The target is a bacterial TfoX N-terminal domain-containing protein.

Target sequence: MAFDGELAQRVREQWLQVAGTLPDEKRMFGGLCFMLAGNMCCGILGERLLARVGPQAYDALLLEPGASEMDFTGRPMKGMIMVDDAVLSDDEVLQRWLSACFEFVRLLPAK

Starting minibinder sequence: MTLAELFEDETPEEIRDTFYMMKDIARQDGDESFFEIFVDENGKANENLKKLIARYAELNGAEPIPLDEIDFEIESEEELDAFMEDFFERFQ

Modelled complex:
């Protein structure tokens, strides 16, 4: 599976603004994943964002426009949300999703 | 695209990384669906696990394995973990 290179560049730029460093990146889930201290934080699968928001925020964020359960595993994984490309064209929407991922993943032990 | 189809396009390292990252995420986030992503209600490997095993072995030079011949039982997540760790090590 390919990933949208323009979306990847936008993620890197917003990540740098928030974290002060560039993300570590790995090919996983058939796309490109962005790591925070060794933990998967978010990814790009084709043109969609895979957002790791954690179990606490999951139910509320699943109600957001363009959000859906992680659909490729056959069973949803609690805390993992797919975000449609249609809403991601808005930088403020992308920023909010990235921030939600940071809020959760930054609390996890470094790996 | 399904997870089974996703494994067809990944390298051996990517397959292994995807499997272990899903396991880590499920355990860190308290998600109990990880076992069911790979094992059906009868304790048999489902299509996701069959495709992973067949593709990983094939990419490492084994003969193609017909998916309908992958017919072993896994009764717990602990058994799945042990099986997959041993399986991946066979090709190192």
């Amino acid at each position: 599976m390919a990933f949208d290179g323009e979306l990847a560049q936008r993620v890197r730029e917003q990540w740098l603004q928030v974290a002060g460093t560039l993300p570590d990146e790995k090919r996983m889930f058939g796309g490109l994943c962005f790591m925070l201290a060794g933990n998967m934080c978010c990814g790009i699968l084709g043109e969609r964002l895979l957002a790791r928001v954690g179990p606490q925020a999951y139910d509320a964020l699943l109600l957001e426009p363009g959000a859906s359960e992680m659909d490729f595993t056959g069973r949803p994984m609690k805390g993992m949300i797919m975000v449609d490309d249609a809403v991601l064209s808005d930088d403020e929407v992308l920023q909010r999703w990235l921030s939600a991922c940071f809020e959760f993943v930054r609390l996890l032990p470094a790996k | 695209m399904t997870l089974a189809e996703l494994f067809e396009d990944e390298t051996p390292e990517e397959i292994r990384d995807t499997f272990y990252m899903m396991k880590d995420i499920a355990r860190q986030d308290g998600d109990e669906s990880f076992f069911e992503i790979f094992v059906d209600e009868n304790g048999k490997a489902n299509e996701n696990l069959k495709k992973l095993i067949a593709r990983y072995a094939e990419l490492n030079g084994a003969e193609p394995i017909p998916l309908d011949e992958i017919d072993f039982e896994i009764e717990s997540e602990e058994e799945l973990d042990a099986f997959m760790e041993d399986f991946f090590e066979r090709f190192q």

Nothing here was measured in an experiment; structures and binding effects alike are computed predictions.

## Step 1: Positions 3, 9 and 10

There is reason to expect that changing the binder's leucine 3 to tyrosine, aspartate 9 to methionine and glutamate 10 to valine weakens binding. Tyr3 keeps a backbone hydrogen bond to target Phe72 but stops packing against it. Val10 cannot replace the hydrogen bonds from Glu10 to the backbone of target Phe29 and Gly30, which Met9 only grazes. The starting sequence remains the working design.

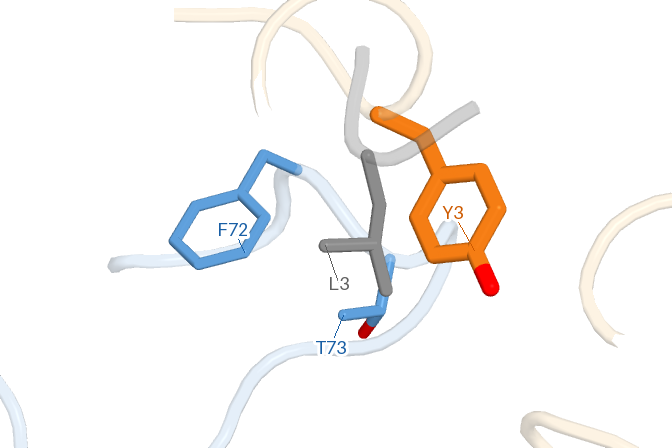
Leucine 3 to tyrosine beside target Phe72 and Thr73, with the old side chain gray, the new one orange and the target's residues blue. Dashes in these pictures mark polar contacts in a single prediction; the description keeps to bonds found in a majority of the models.

## Step 2: Positions 14 and 22

Compared with the working design, the binder carrying glutamate 14 to aspartate and methionine 22 to glutamine shows a large predicted loss of affinity. Both positions keep their target partners, Arg27 and Phe29, though binder Glu10 loses a hydrogen bond. A polar amide may be a poor neighbor for the Phe29 ring.

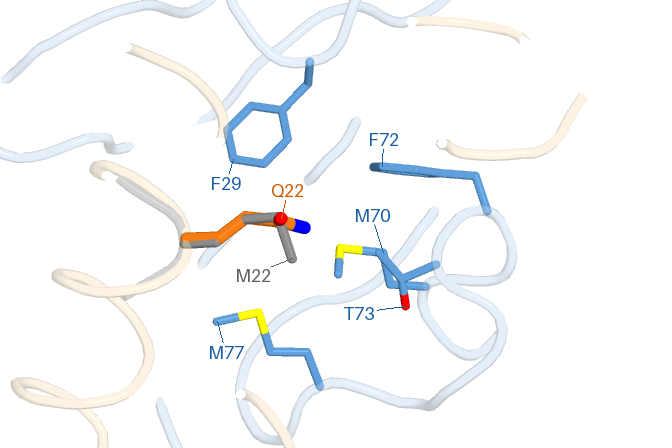
Methionine 22 to glutamine among target Phe29, Phe72 and Met77.

## Step 3: Positions 10, 14 and 25

The variant with glutamate 10 to glutamine, glutamate 14 to glutamine and isoleucine 25 to asparagine is predicted to lose affinity. Ile25 nestles among target Met40, Arg52, Met77 and Met80, whereas Asn25 reaches only Arg52. Its new hydrogen bond there probably cannot repay the lost hydrophobic contact. Position 10 also gives up its hydrogen bonds.

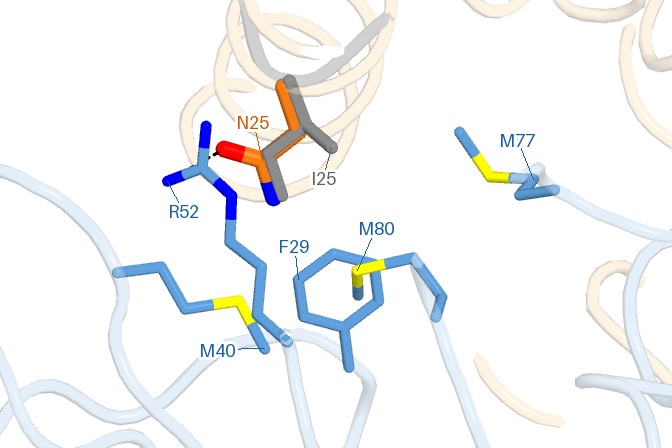
Isoleucine 25 to asparagine among target Met40, Arg52, Met77 and Met80.

## Step 4: Positions 10, 14 and 17

Here the changes are glutamate 10 to arginine, glutamate 14 to lysine and aspartate 17 to proline: modelled binding worsens sharply. Arg10 and Lys14 find no lasting partner, the binder shifts, and its Leu3 loses the hydrogen bond to target Phe72. Positive charges near target Arg27 and a proline inside a helix are both plausible causes.

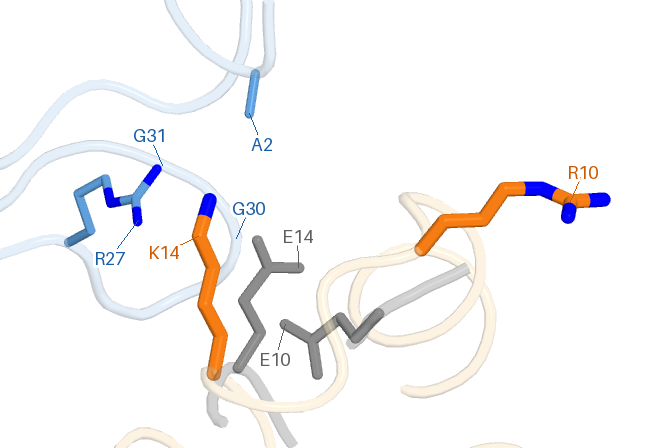
Glutamate 10 to arginine and glutamate 14 to lysine near target Arg27 and Gly30, with the old binder overlaid on the new pose.

## Step 5: Positions 10, 14 and 36

For glutamate 10 to tyrosine, glutamate 14 to phenylalanine and glutamate 36 to leucine, the prediction is a large regression. The two rings merely brush target Gly30 and Arg27, while Leu36 rests against target Arg75 without the former salt bridge. Binder Thr18 also loses its hydrogen bond to target Phe29. Polar interactions seem to be traded for little new packing.

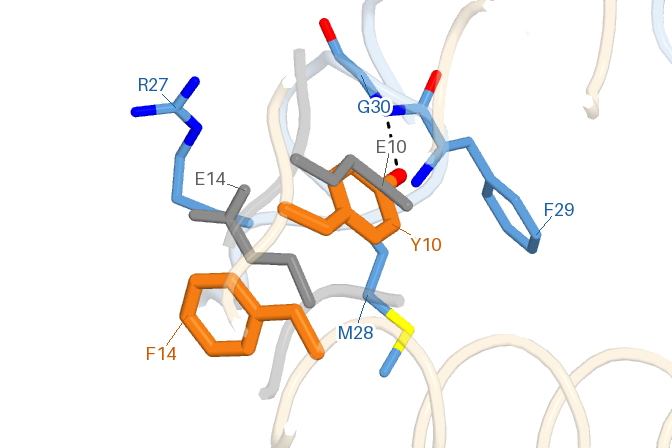
Glutamate 10 to tyrosine and glutamate 14 to phenylalanine beside target Arg27 through Gly30.

## Step 6: Positions 3, 14 and 36

Changing leucine 3 to alanine, glutamate 14 to glutamine and glutamate 36 to arginine can be expected to weaken binding. Ala3 keeps its backbone hydrogen bond but no longer packs against target Phe72 and Thr73. Arg36 puts a like charge in place of the salt bridge to target Arg75. Either loss could matter.

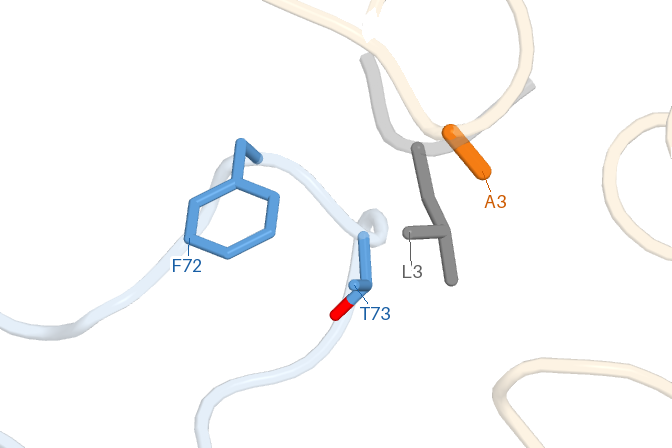
Leucine 3 to alanine beside target Phe72 and Thr73.

## Step 7: Positions 21, 22 and 29

Relative to the working design, the binder with methionine 21 to glutamate, methionine 22 to leucine and aspartate 29 to asparagine shows a computed gain in affinity. Glu21 preserves the packing against target Met28, Phe29 and Met40, adding a hydrogen bond to the Met40 backbone and salt bridges to Arg52 and Lys111. Glutamate appears to suit a hydrophobic patch edged with positive charge.

Leu22 reaches beyond target Phe29 to Thr73 and Met77. Asn29 exchanges a salt bridge with target Arg52 for hydrogen bonds to that residue and the Lys78 backbone. The credit cannot be divided, and all three changes enter the working design.

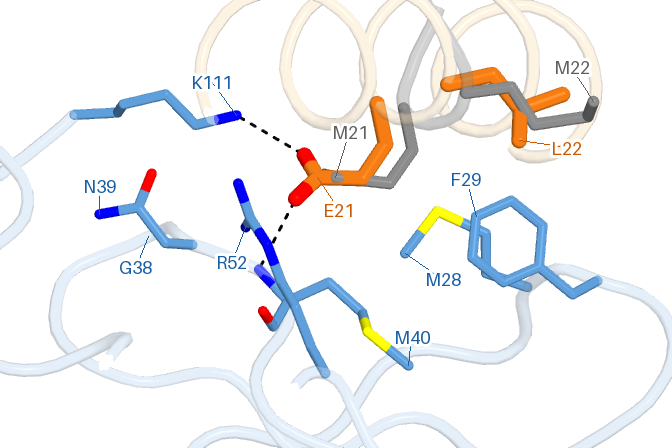
Methionine 21 to glutamate and methionine 22 to leucine near target Phe29, Met40, Arg52 and Lys111.

## Step 8: Positions 2 and 6

The variant with threonine 2 to valine and leucine 6 to glycine is expected to lose affinity. Val2 settles against target Phe72, but Gly6 has no side chain to cover Phe29 and Phe72 as leucine does. Glycine may also loosen the binder's first helix.

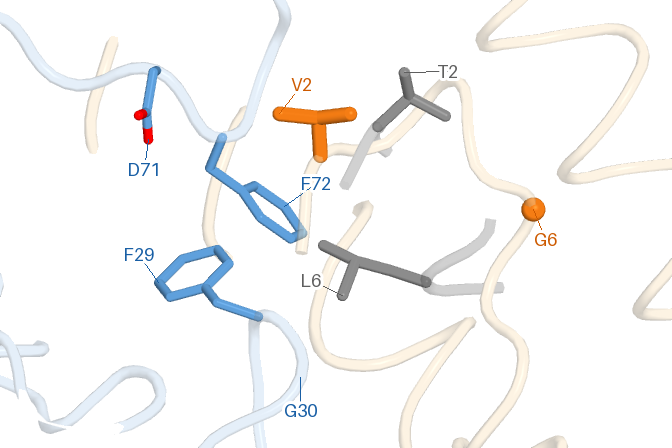
Threonine 2 to valine and leucine 6 to glycine near target Phe29 and Phe72.

## Step 9: Positions 10, 36 and 37

This step concerns glutamate 10 to lysine, glutamate 36 to glutamine and isoleucine 37 to methionine: predicted binding becomes much weaker. Met37 adds contact with target Met77, but Gln36 offers target Arg75 a hydrogen bond instead of a salt bridge. The bridge from binder Asp17 to target Lys26 disappears too, suggesting that lost charge pairing outweighs the extra packing.

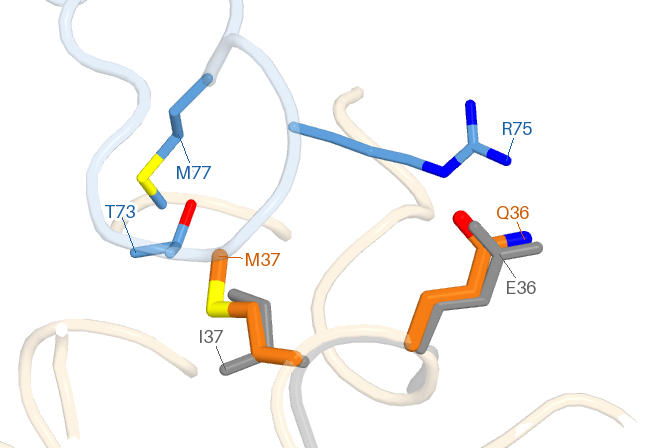
Isoleucine 37 to methionine and glutamate 36 to glutamine beside target Thr73, Arg75 and Met77.

## Step 10: Positions 22, 36 and 37

For leucine 22 to phenylalanine, glutamate 36 to lysine and isoleucine 37 to leucine, the computed result is a regression. Phe22 gains target Met70 and Phe72 as neighbors, and Leu37 gains Arg75. However, Lys36 brings a positive charge close to that arginine, and repulsion may mask any benefit of the ring.

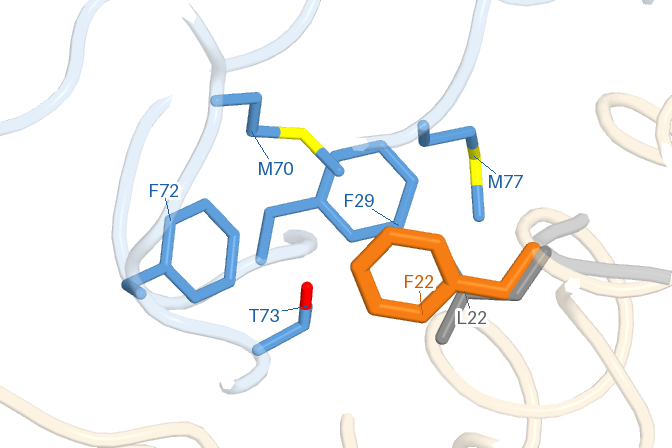
Leucine 22 to phenylalanine among target Phe29, Met70, Phe72 and Met77.

## Step 11: Positions 10 and 19

There is reason to expect that changing glutamate 10 to methionine and phenylalanine 19 to tyrosine strengthens binding. By now Glu10 only skims the target, without its original hydrogen bonds, so replacing it probably costs little. Met10 lies against target Phe29, which binder Leu6 leaves, and binder Glu14 gains a hydrogen bond to the backbone of target Gly30. Tyr19 makes no lasting contact, though it could help indirectly. Both changes join the working design.

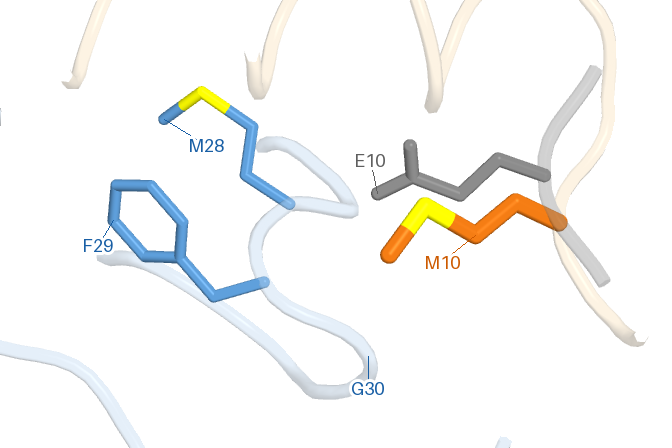
Glutamate 10 to methionine beside target Met28, Phe29 and Gly30.

## Step 12: Positions 6 and 31

Compared with the working design, the binder carrying leucine 6 to methionine and aspartate 31 to glycine shows essentially unchanged predicted affinity. Met6 touches target Phe72 as leucine does. Gly31 drops the contacts with target Met77 and Lys78, which may therefore be dispensable. Neither change is kept.

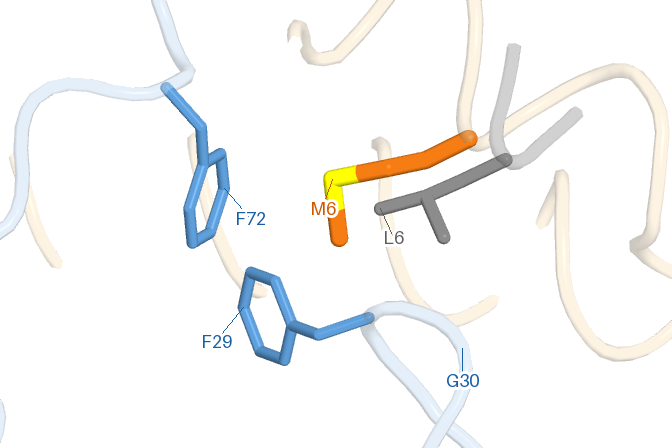
Leucine 6 to methionine near target Phe29, Gly30 and Phe72.

## Step 13: Positions 6, 23 and 32

The variant with leucine 6 to methionine, lysine 23 to arginine and glutamate 32 to valine is predicted to keep about the same affinity. Met6 now reaches target Phe29 as well as Phe72, while positions 23 and 32 stay clear of the target. The working design stands.

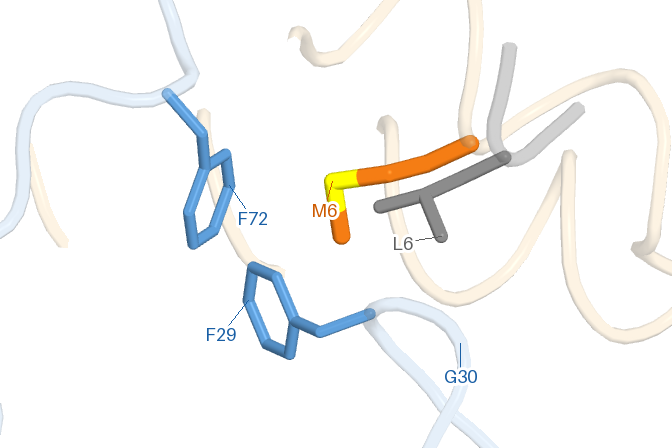
Leucine 6 to methionine with target Phe29, Gly30 and Phe72.

## Step 14: Positions 6, 32 and 85

Here the changes are leucine 6 to methionine, glutamate 32 to valine and glutamate 85 to aspartate: modelled binding holds. Met6 again spans target Phe29 and Phe72, but binder Ile25 loses touch with Phe29, perhaps offsetting the gain. Val32 and Asp85 lie outside the interface, and nothing is carried forward.

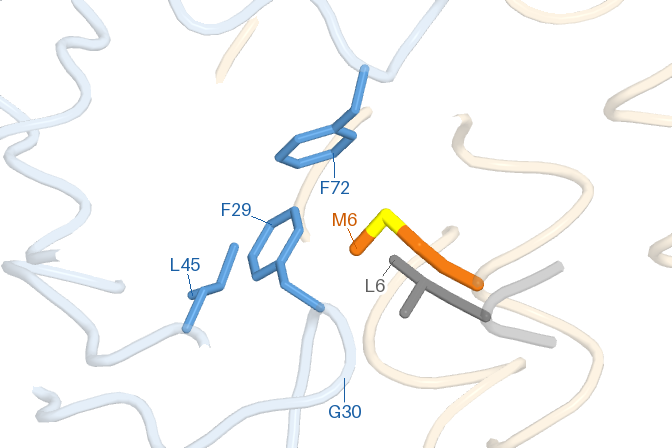
Leucine 6 to methionine near target Phe29, Leu45 and Phe72.

## Step 15: Positions 6 and 32

For leucine 6 to methionine and glutamate 32 to valine alone, the prediction is no real change. Met6 contacts target Met1 and Phe72. Its neighbors vary between models, but Phe72 is constant, suggesting that leucine and methionine do the same job. The working design stays as it is.

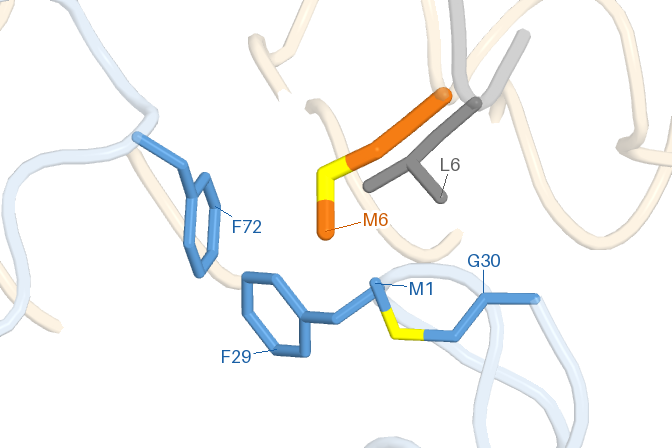
Leucine 6 to methionine near target Met1, Phe29 and Phe72.

## Step 16: Positions 14, 25 and 26

Changing glutamate 14 to aspartate, isoleucine 25 to threonine and alanine 26 to proline can be expected to weaken binding greatly. Asp14 adds a hydrogen bond to the backbone of target Phe29, but the smaller, polar Thr25 scarcely reaches the pocket that isoleucine fills. Pro26 may distort the same helix, along which binder Glu21 and Gln28 each lose a hydrogen bond.

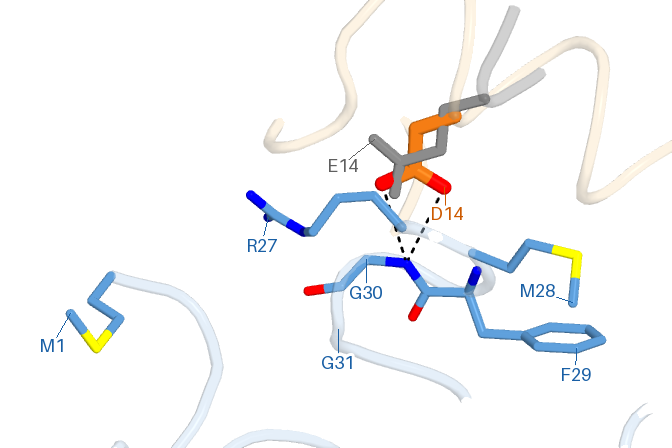
Glutamate 14 to aspartate beside target Arg27 through Gly31.

## Step 17: Positions 22 and 25

Against the working design, the binder with leucine 22 to glutamate and isoleucine 25 to methionine shows a steep fall in computed affinity. Met25 keeps all of isoleucine's partners. Glu22 loses target Thr73 and sets a charge against hydrophobic Phe29 and Met77. Burying that charge is the likelier cost, echoing the glutamine in step 2.

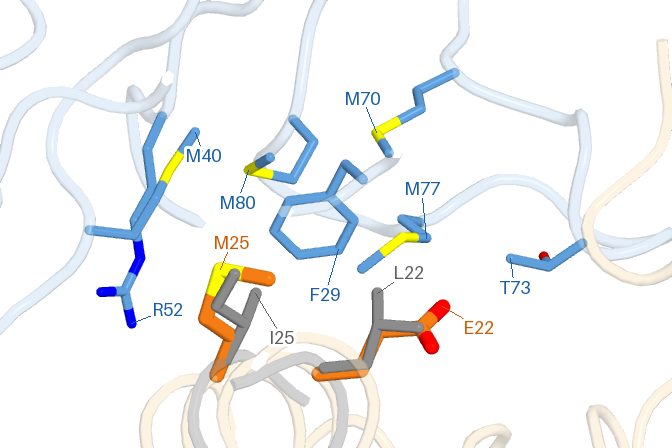
Isoleucine 25 to methionine and leucine 22 to glutamate among target Phe29, Met40, Thr73 and Met77.

## Step 18: Positions 6, 14 and 31

The variant with leucine 6 to valine, glutamate 14 to leucine and aspartate 31 to glutamate is predicted to lose much affinity. On the target, Val6 leaves Phe72 for Phe29 and Gly30, Leu14 loses Met28 and the hydrogen bond to Gly30, and Glu31 loses Met77. Binder Thr18 and Glu21 also stop bonding to the target backbone, so the disturbance seems to spread along the second helix.

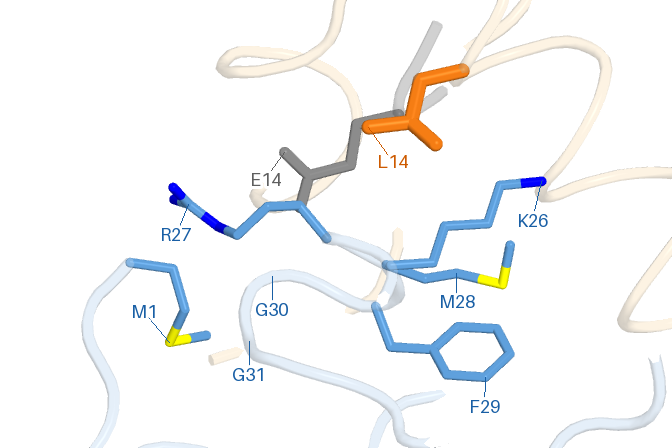
Glutamate 14 to leucine beside target Lys26 through Gly31.

## The resulting design

The best design overall comes from step 11. It carries glutamate 10 to methionine, phenylalanine 19 to tyrosine, methionine 21 to glutamate, methionine 22 to leucine and aspartate 29 to asparagine.

Final sequence: MTLAELFEDMTPEEIRDTYYELKDIARQNGDESFFEIFVDENGKANENLKKLIARYAELNGAEPIPLDEIDFEIESEEELDAFMEDFFERFQ

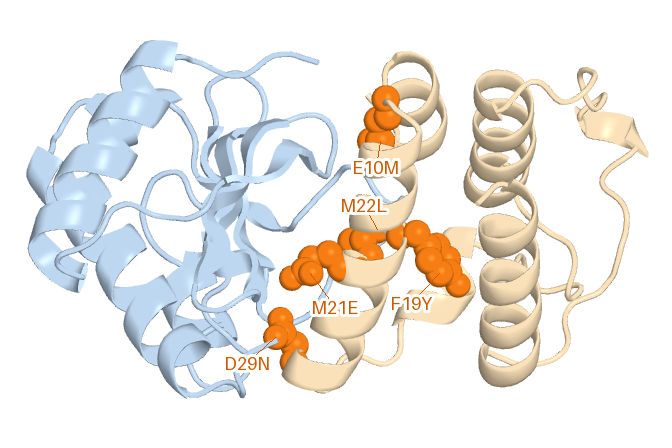
The final complex, with the target pale blue, the binder pale orange and side chains that differ from the start as orange spheres.

The predictions favor an interface built on the binder's second helix, with hydrophobic Leu22 and Ile25 covering target Phe29 and the nearby methionines. Binder Leu3, Met10 and either leucine or methionine at position 6 extend that cover around target Phe29 and Phe72.

Around this core, they favor acidic binder residues facing the target's basic ones: Asp17 with Lys26, Glu21 and Asp24 with Lys111, and Glu36 with Arg75. Binder Glu14, Thr18, Glu21 and Asn29 supply hydrogen bonds to the target backbone.

Because the changes come in groups, single-position rules remain inferences. Still, the predictions disfavor polar or charged side chains at binder positions 22 and 25, positive charges at 10, 14 and 36, very small residues at 3 and 6, and proline within the second helix.